User: What surface does this nanobody cover on its target, a DUF559 domain-containing protein from Deinococcus?

Target: MTPEEALLWRHLRGKKLGVSFRRQEPMGRYVADFVCYEQSLVIELDGSQHLNSEADRQRDADMAEHGFETLRFWNHEIRNNLSGVLERIQQTLEARGEL

Starting nanobody: QVQLVESGGGLVQPGGSLRLSCAASGFTFSHALMTWVRQAPGKGPEWIADINILGITGRDDSTKGRFTISRDNAKNTLYLQMTSLKPEDTALYYCTALGWDDSESRVLVEYRGPGTQVTVSS

Predicted complex (target, then binder):
Amino acid sequence: MTPEEALLWRHLRGKKLGVSFRRQEPMGRYVADFVCYEQSLVIELDGSQHLNSEADRQRDADMAEHGFETLRFWNHEIRNNLSGVLERIQQTLEARGEL
Amino acid sequence: QVQLVESGGGLVQPGGSLRLSCAASGFTFSHALMTWVRQAPGKGPEWIADINILGITGRDDSTKGRFTISRDNAKNTLYLQMTSLKPEDTALYYCTALGWDDSESRVLVEYRGPGTQVTVSS
Repeated sequence: MTPEEALLWRHLRGKKLGVSFRRQEPMGRYVADFVCYEQSLVIELDGSQHLNSEADRQRDADMAEHGFETLRFWNHEIRNNLSGVLERIQQTLEARGEL
Repeated sequence: QVQLVESGGGLVQPGGSLRLSCAASGFTFSHALMTWVRQAPGKGPEWIADINILGITGRDDSTKGRFTISRDNAKNTLYLQMTSLKPEDTALYYCTALGWDDSESRVLVEYRGPGTQVTVSS
């Protein structure tokens, strides 16, 4: 796990946002950085060198076929705006729970 | 210099209460995830509770709600309120701080205090 993934995990674990996350979760042919099965949410963290947006779109589409929404964050967002990342995750979970 | 200094431990009878404090300096307290950990003799460290930068807490269900973590960012202080103490709670209690350092490389670091002893005995 990257330092950014490790730090985000510490902020998510223990049902801090009211739901359980799993980390490094095999999901078919993919490994999700984080997944919440209760609200069908996948979270992916990308480094600045990450350039494969077409593969990302295909991965997200495959997850969407199975009912999962994907939130993507850059690693620099974890470093520079962790509170904003957490708020967006929280808001997404709340919106999905209301559906 | 990063410093974490715990206080508030001591000898207490079963059923008693203690409030532990962890005073922090040398880093941006409000940007760190703070944790209480305990370690009894001959055992590994046991995570008790943490509180993130939004003030949201997590805790181990084994304490059954007897322990409450909180933070005061204006005072750079972390707290652990312990109630209904049992002999099994006897341990060294210490805090940790997890966050990015101030270097240009922004290295993820975890700092640990020396701890405060809690002893629950008749």

Model: It covers a largely helical face, including target P3, L7, R10, H11 and a stretch from R79 to E87, plus a loop bearing R13 and K16. Numbering is sequential along each chain, not by an antibody scheme. The complexes are models and the binding outcomes are predictions drawn from them, so neither is measured.

User: With the start as the working design, what do L33V and W100F do?

Model: Binder L33 in CDR1 rests against target R10 and H11, while W100 in CDR3 covers target P3, E4, L7 and R79. The pair is computed to be unfavorable. No reliable binding pose emerges, so contacts cannot show which smaller side chain is responsible.

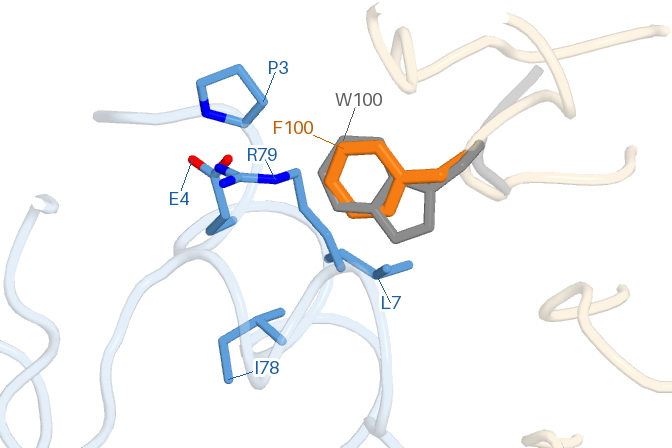
W100F is shown with the old side chain gray, the new one orange, and target P3, E4, L7, I78 and R79 blue. In every panel, a dashed line is a polar contact in that particular model; the text goes by what most predictions agree on, which may be fewer bonds.

User: What about T35Y with N52S?

Model: Binder T35 in CDR1 grazes target R10, and N52 in CDR2 lies against target H11. The calculation disfavors this candidate and cannot place it with confidence. Tyrosine may crowd the arginine, or serine may fall short of the histidine.

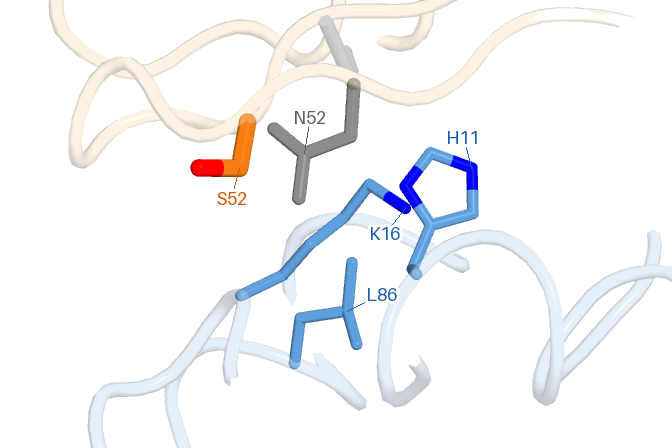
N52S appears beside target H11, K16 and L86.

User: And N52F with L98T?

Model: Binder N52 meets target H11, and L98 in CDR3 leans on target L7 and R10. These mutations are predicted to be damaging. The pose is uncertain, but the ring may be too bulky, and threonine offers less nonpolar surface than leucine.

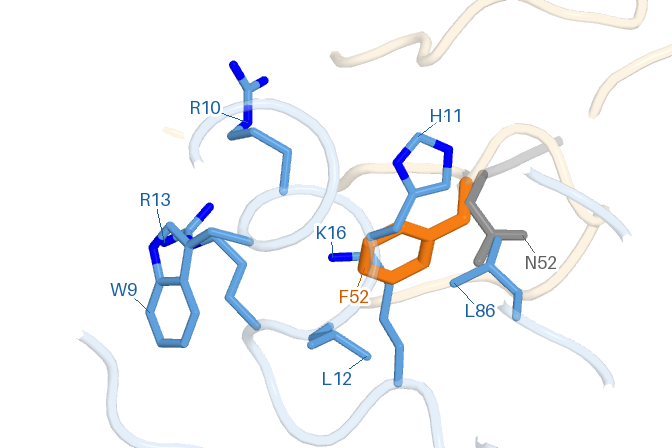
N52F is overlaid on the earlier pose among target W9, R10, H11, L12, R13, K16 and L86.

User: How do I56Y and G99P fare?

Model: Binder I56 in CDR2 touches target K16 and L17, whereas G99 in CDR3 has no steady partner. This candidate is inferior by the score and has no dependable pose. Proline restricts the backbone, so it could distort CDR3 without touching the target.

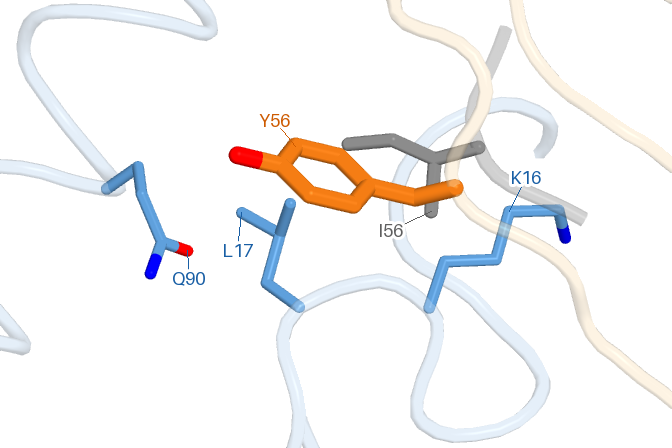
I56Y is drawn with target K16, L17 and Q90.

User: What happens with N52G and E110D?

Model: Binder N52 sits against target H11, and E110 in CDR3 forms a salt bridge with target R10. Shortening both is computed to be unfavorable. The placement is unresolved, though aspartate may keep the charge without the necessary reach, and glycine removes a side chain altogether.

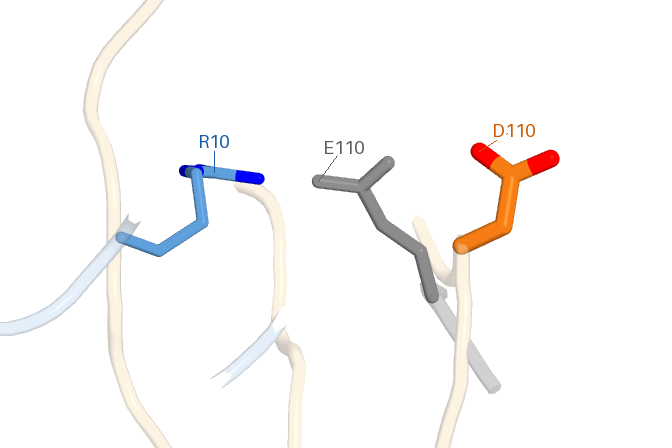
E110D is laid onto the earlier pose beside target R10.

User: What about D50Y and N52Y?

Model: Binder D50 in CDR2 forms salt bridges with target R13 and K16, near where N52 meets target H11. The double tyrosine is disfavored by the calculation. No convincing complex results, plausibly because two large rings replace compact polar groups and remove a complementary charge.

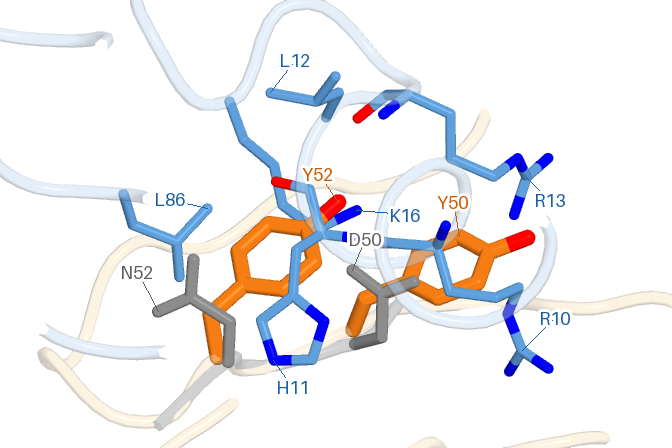
D50Y and N52Y are overlaid on the earlier pose with target R10, H11, L12, R13, K16 and L86.

User: And T57Q with W100K?

Model: Binder T57 in CDR2 only brushes target K16, while W100 covers the target patch around P3 and L7. The pair is predicted to be damaging. Its pose is unreliable, but lysine seems poorly suited to a partly nonpolar patch beside positively charged target R79.

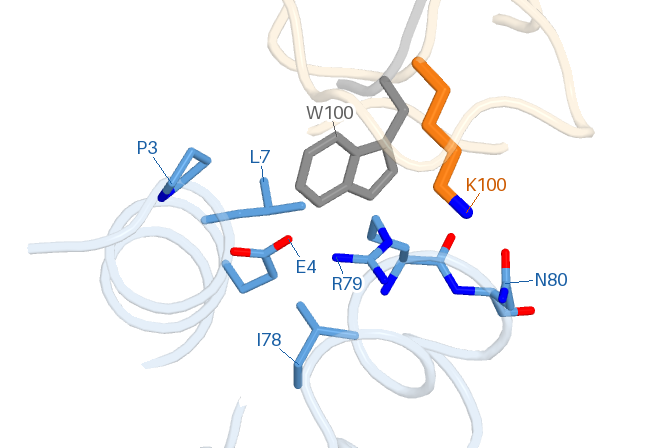
W100K is set on the earlier pose near target P3, E4, L7, I78, R79 and N80.

User: How about I56E and W100Q?

Model: Binder I56 contacts target K16 and L17, and W100 lies over target P3, E4, L7 and R79. By the score this candidate is inferior, so the start remains the working design. It lacks a trustworthy pose, perhaps because both mutations exchange hydrophobic surface for polar groups.

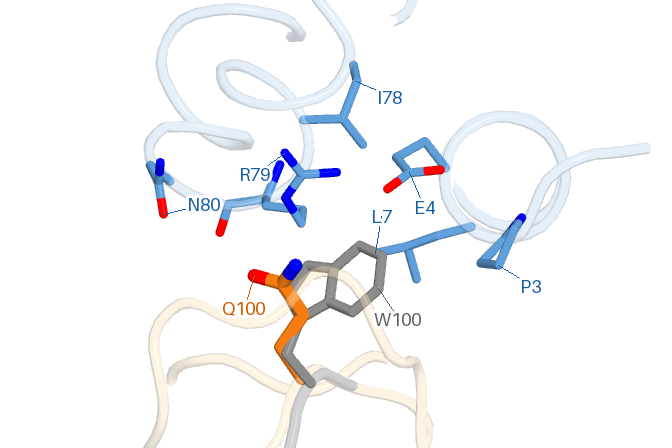
W100Q is superimposed on the earlier pose with target P3, E4, L7, I78, R79 and N80.

User: What do H31N and G58D do?

Model: Binder H31 in CDR1 has no lasting contact, and G58 in CDR2 scarcely reaches target K16. The pair is computed to be favorable, and both mutations enter the working design. N31 also has no steady partner, but D58 forms a salt bridge with target R13 and rests against G14 and K16. An extra acid beside this basic loop is the likely benefit, although neither mutation is tested alone.

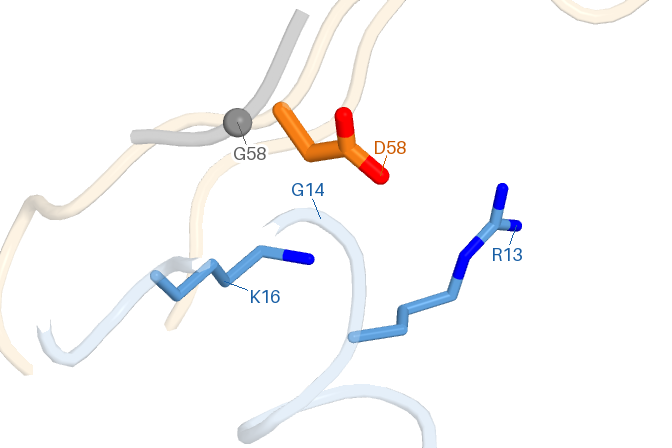
G58D is shown with target R13, G14 and K16.

User: From there, what about W100F with V107R?

Model: Binder W100 covers target P3, E4, L7 and R79, while V107 in CDR3 makes no steady contact. This candidate is predicted to be strongly advantageous and becomes the working design. F100 keeps the same partners, R107 has none, and binder R106 now also lies against target R79. These contacts do not readily explain so large a gain. W100F also appears in the disfavored pair with L33V, so the accompanying mutation or the background apparently matters.

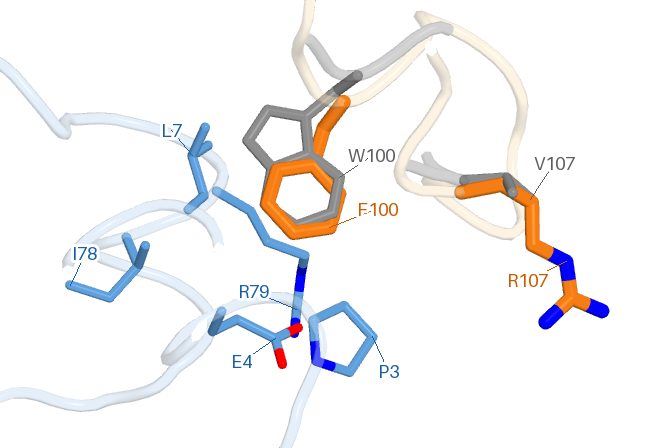
W100F and V107R appear with target P3, E4, L7, I78 and R79.

User: How do I53F and D58E compare?

Model: Binder I53 in CDR2 nestles among target H11, L82, S83 and L86, and D58 pairs with target R13. The result is far inferior by the score, with no credible pose. The ring may overfill the space, or the longer acid may misalign the salt bridge.

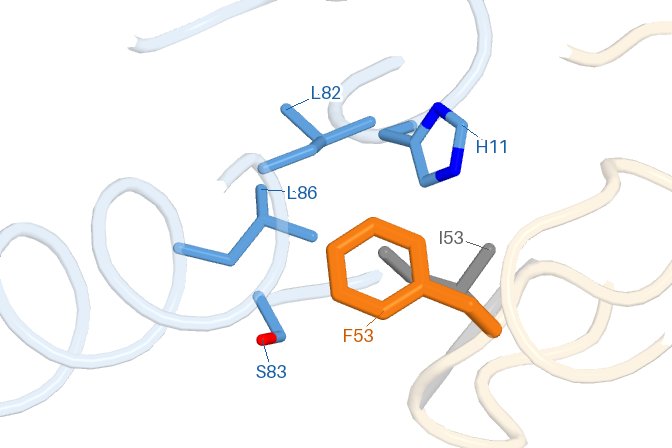
I53F is overlaid on the earlier pose among target H11, L82, S83 and L86.

User: And D50E with F100N?

Model: In the working design, binder D50 forms salt bridges with target R10 and K16, and F100 covers the target's P3 and L7 patch. The calculation strongly disfavors the pair. E50 bridges target R10 and R13 instead, while N100 trades packing for hydrogen bonds to target N80 and the R79 backbone. Other contacts appear, but binder T35 and N52 lose hydrogen bonds to target R10 and the H11 backbone, respectively. The new contacts probably cannot repay the lost ring and disturbed network.

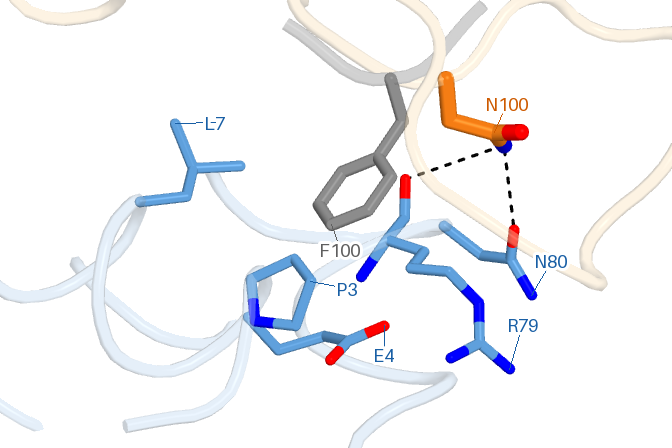
F100N is drawn beside target P3, E4, L7, R79 and N80.

User: What about L33K and L98W?

Model: Both binder leucines touch target R10, with L33 also meeting target H11 and L98 target L7. Replacing them is predicted to be severely damaging. Without a reliable pose, repulsion between lysine and target R10, or crowding by tryptophan, remains conjecture.

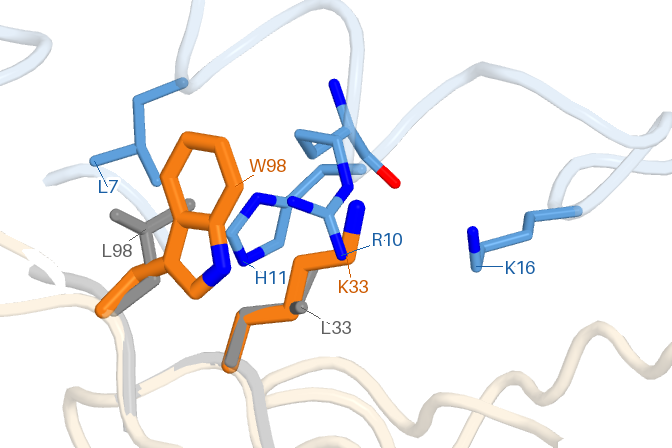
L98W and L33K are laid onto the earlier pose with target L7, R10, H11 and K16.

User: What comes of L54W and F100P?

Model: Binder L54 in CDR2 touches target L86, and F100 spans target P3, E4, L7 and R79. This candidate is computed to be highly unfavorable and cannot be placed reliably. Tryptophan may be too large, while proline removes the aromatic face and could bend CDR3.

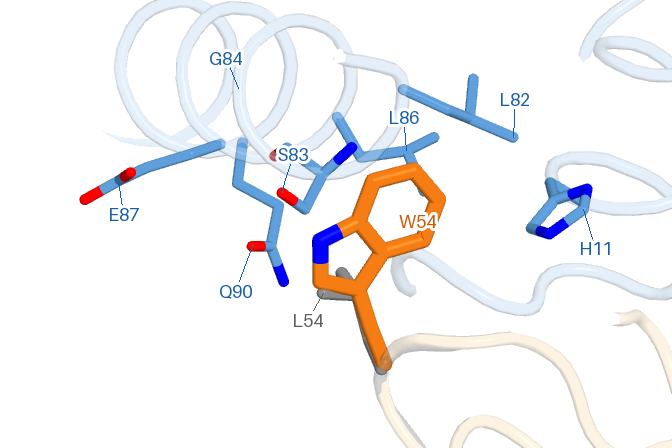
L54W is set on the earlier pose near target H11, L82, S83, G84, L86, E87 and Q90.

User: How about I56G and R106Q?

Model: Binder I56 rests on target K16, while R106 in CDR3 lies against target R79 and hydrogen bonds to its backbone and to N80. The pair is strongly favored by the calculation and joins the working design. G56 only skims target K16, while Q106 hydrogen bonds to target R79 and N80 and retains the packing. Glutamine may relieve repulsion near that arginine, and glycine may let CDR2 relax, but their contributions cannot be separated.

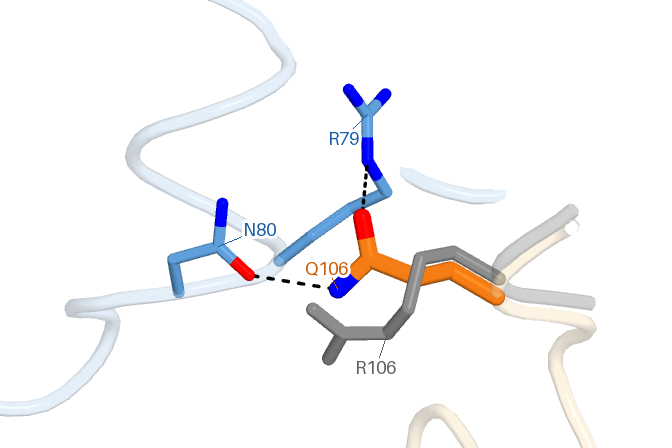
R106Q is shown beside target R79 and N80.

User: And Q106G with L108Y?

Model: Binder Q106 hydrogen bonds to target R79 and N80, and L108 in CDR3 touches target P3 and L7. This candidate is inferior by the score. Y108 keeps those partners and adds target A6, but G106 has no steady contact. The lost hydrogen bonds may outweigh the added packing.

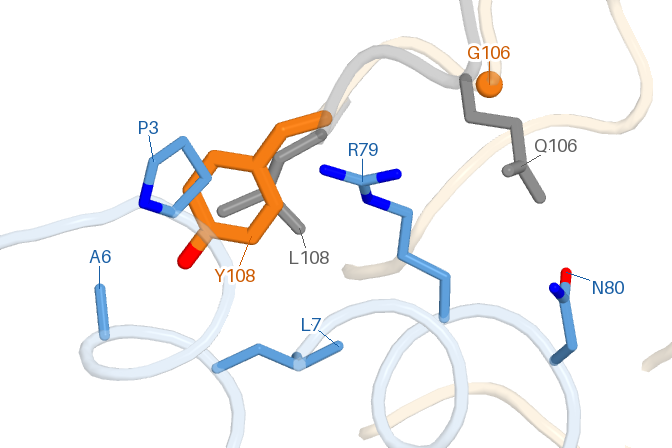
L108Y and Q106G appear with target P3, A6, L7, R79 and N80.

User: What do N52E and L98W do?

Model: Binder N52 hydrogen bonds to the target H11 backbone and touches H11 and K16, while L98 meets target L7 and R10. The pair is predicted to be very damaging, and no dependable pose emerges. Glutamate cannot donate a hydrogen bond as asparagine can, and tryptophan may not fit.

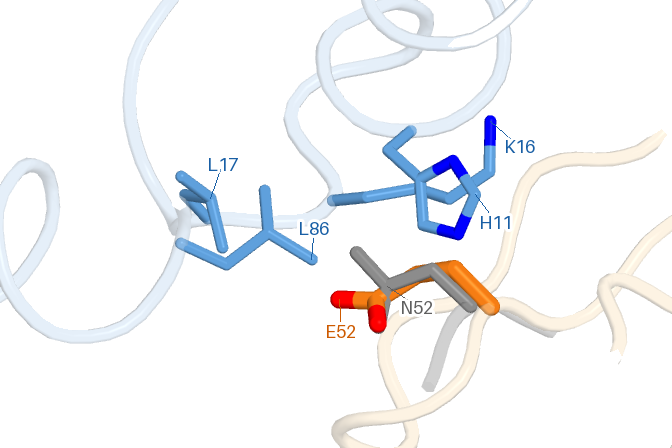
N52E is drawn with target H11, K16, L17 and L86.

User: Which design ranks highest overall?

Model: The one carrying H31N, I56G, G58D, W100F, R106Q and V107R is far superior to the start by the score, and its interface is predicted with confidence.

Final nanobody: QVQLVESGGGLVQPGGSLRLSCAASGFTFSNALMTWVRQAPGKGPEWIADINILGGTDRDDSTKGRFTISRDNAKNTLYLQMTSLKPEDTALYYCTALGFDDSESQRLVEYRGPGTQVTVSS

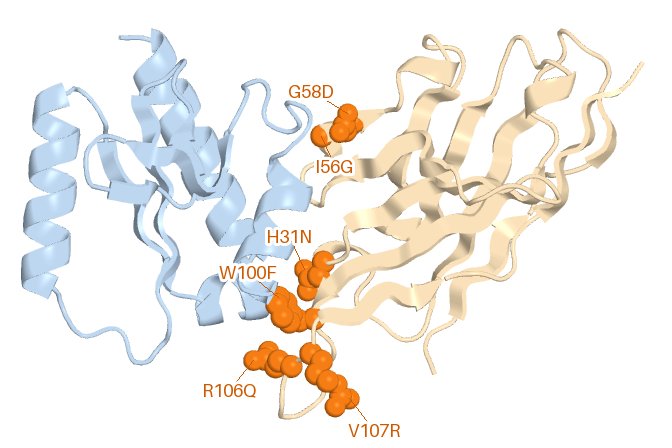
The whole final complex shows the target pale blue and the binder pale orange, with side chains that differ from the start as orange spheres.

User: What does this target want from a binder?

Model: The predictions favor aspartates at binder positions 50 and 58, facing target R10, R13 and K16. They favor compact hydrogen-bonding residues at binder 35 and 52, and a neutral amide at 106 for target R79 and N80. Packing comes from moderately sized hydrophobic side chains: binder L33 and L98 around target R10, binder I53 and L54 against target L86, and binder F100 and L108 over target P3 and L7.

They disfavor candidates with large rings at binder 50, 52, 53, 54 or 98, a nonaromatic residue at 100, or any of the tested replacements for N52. Because every candidate pairs two mutations, these preferences for single positions remain inferences.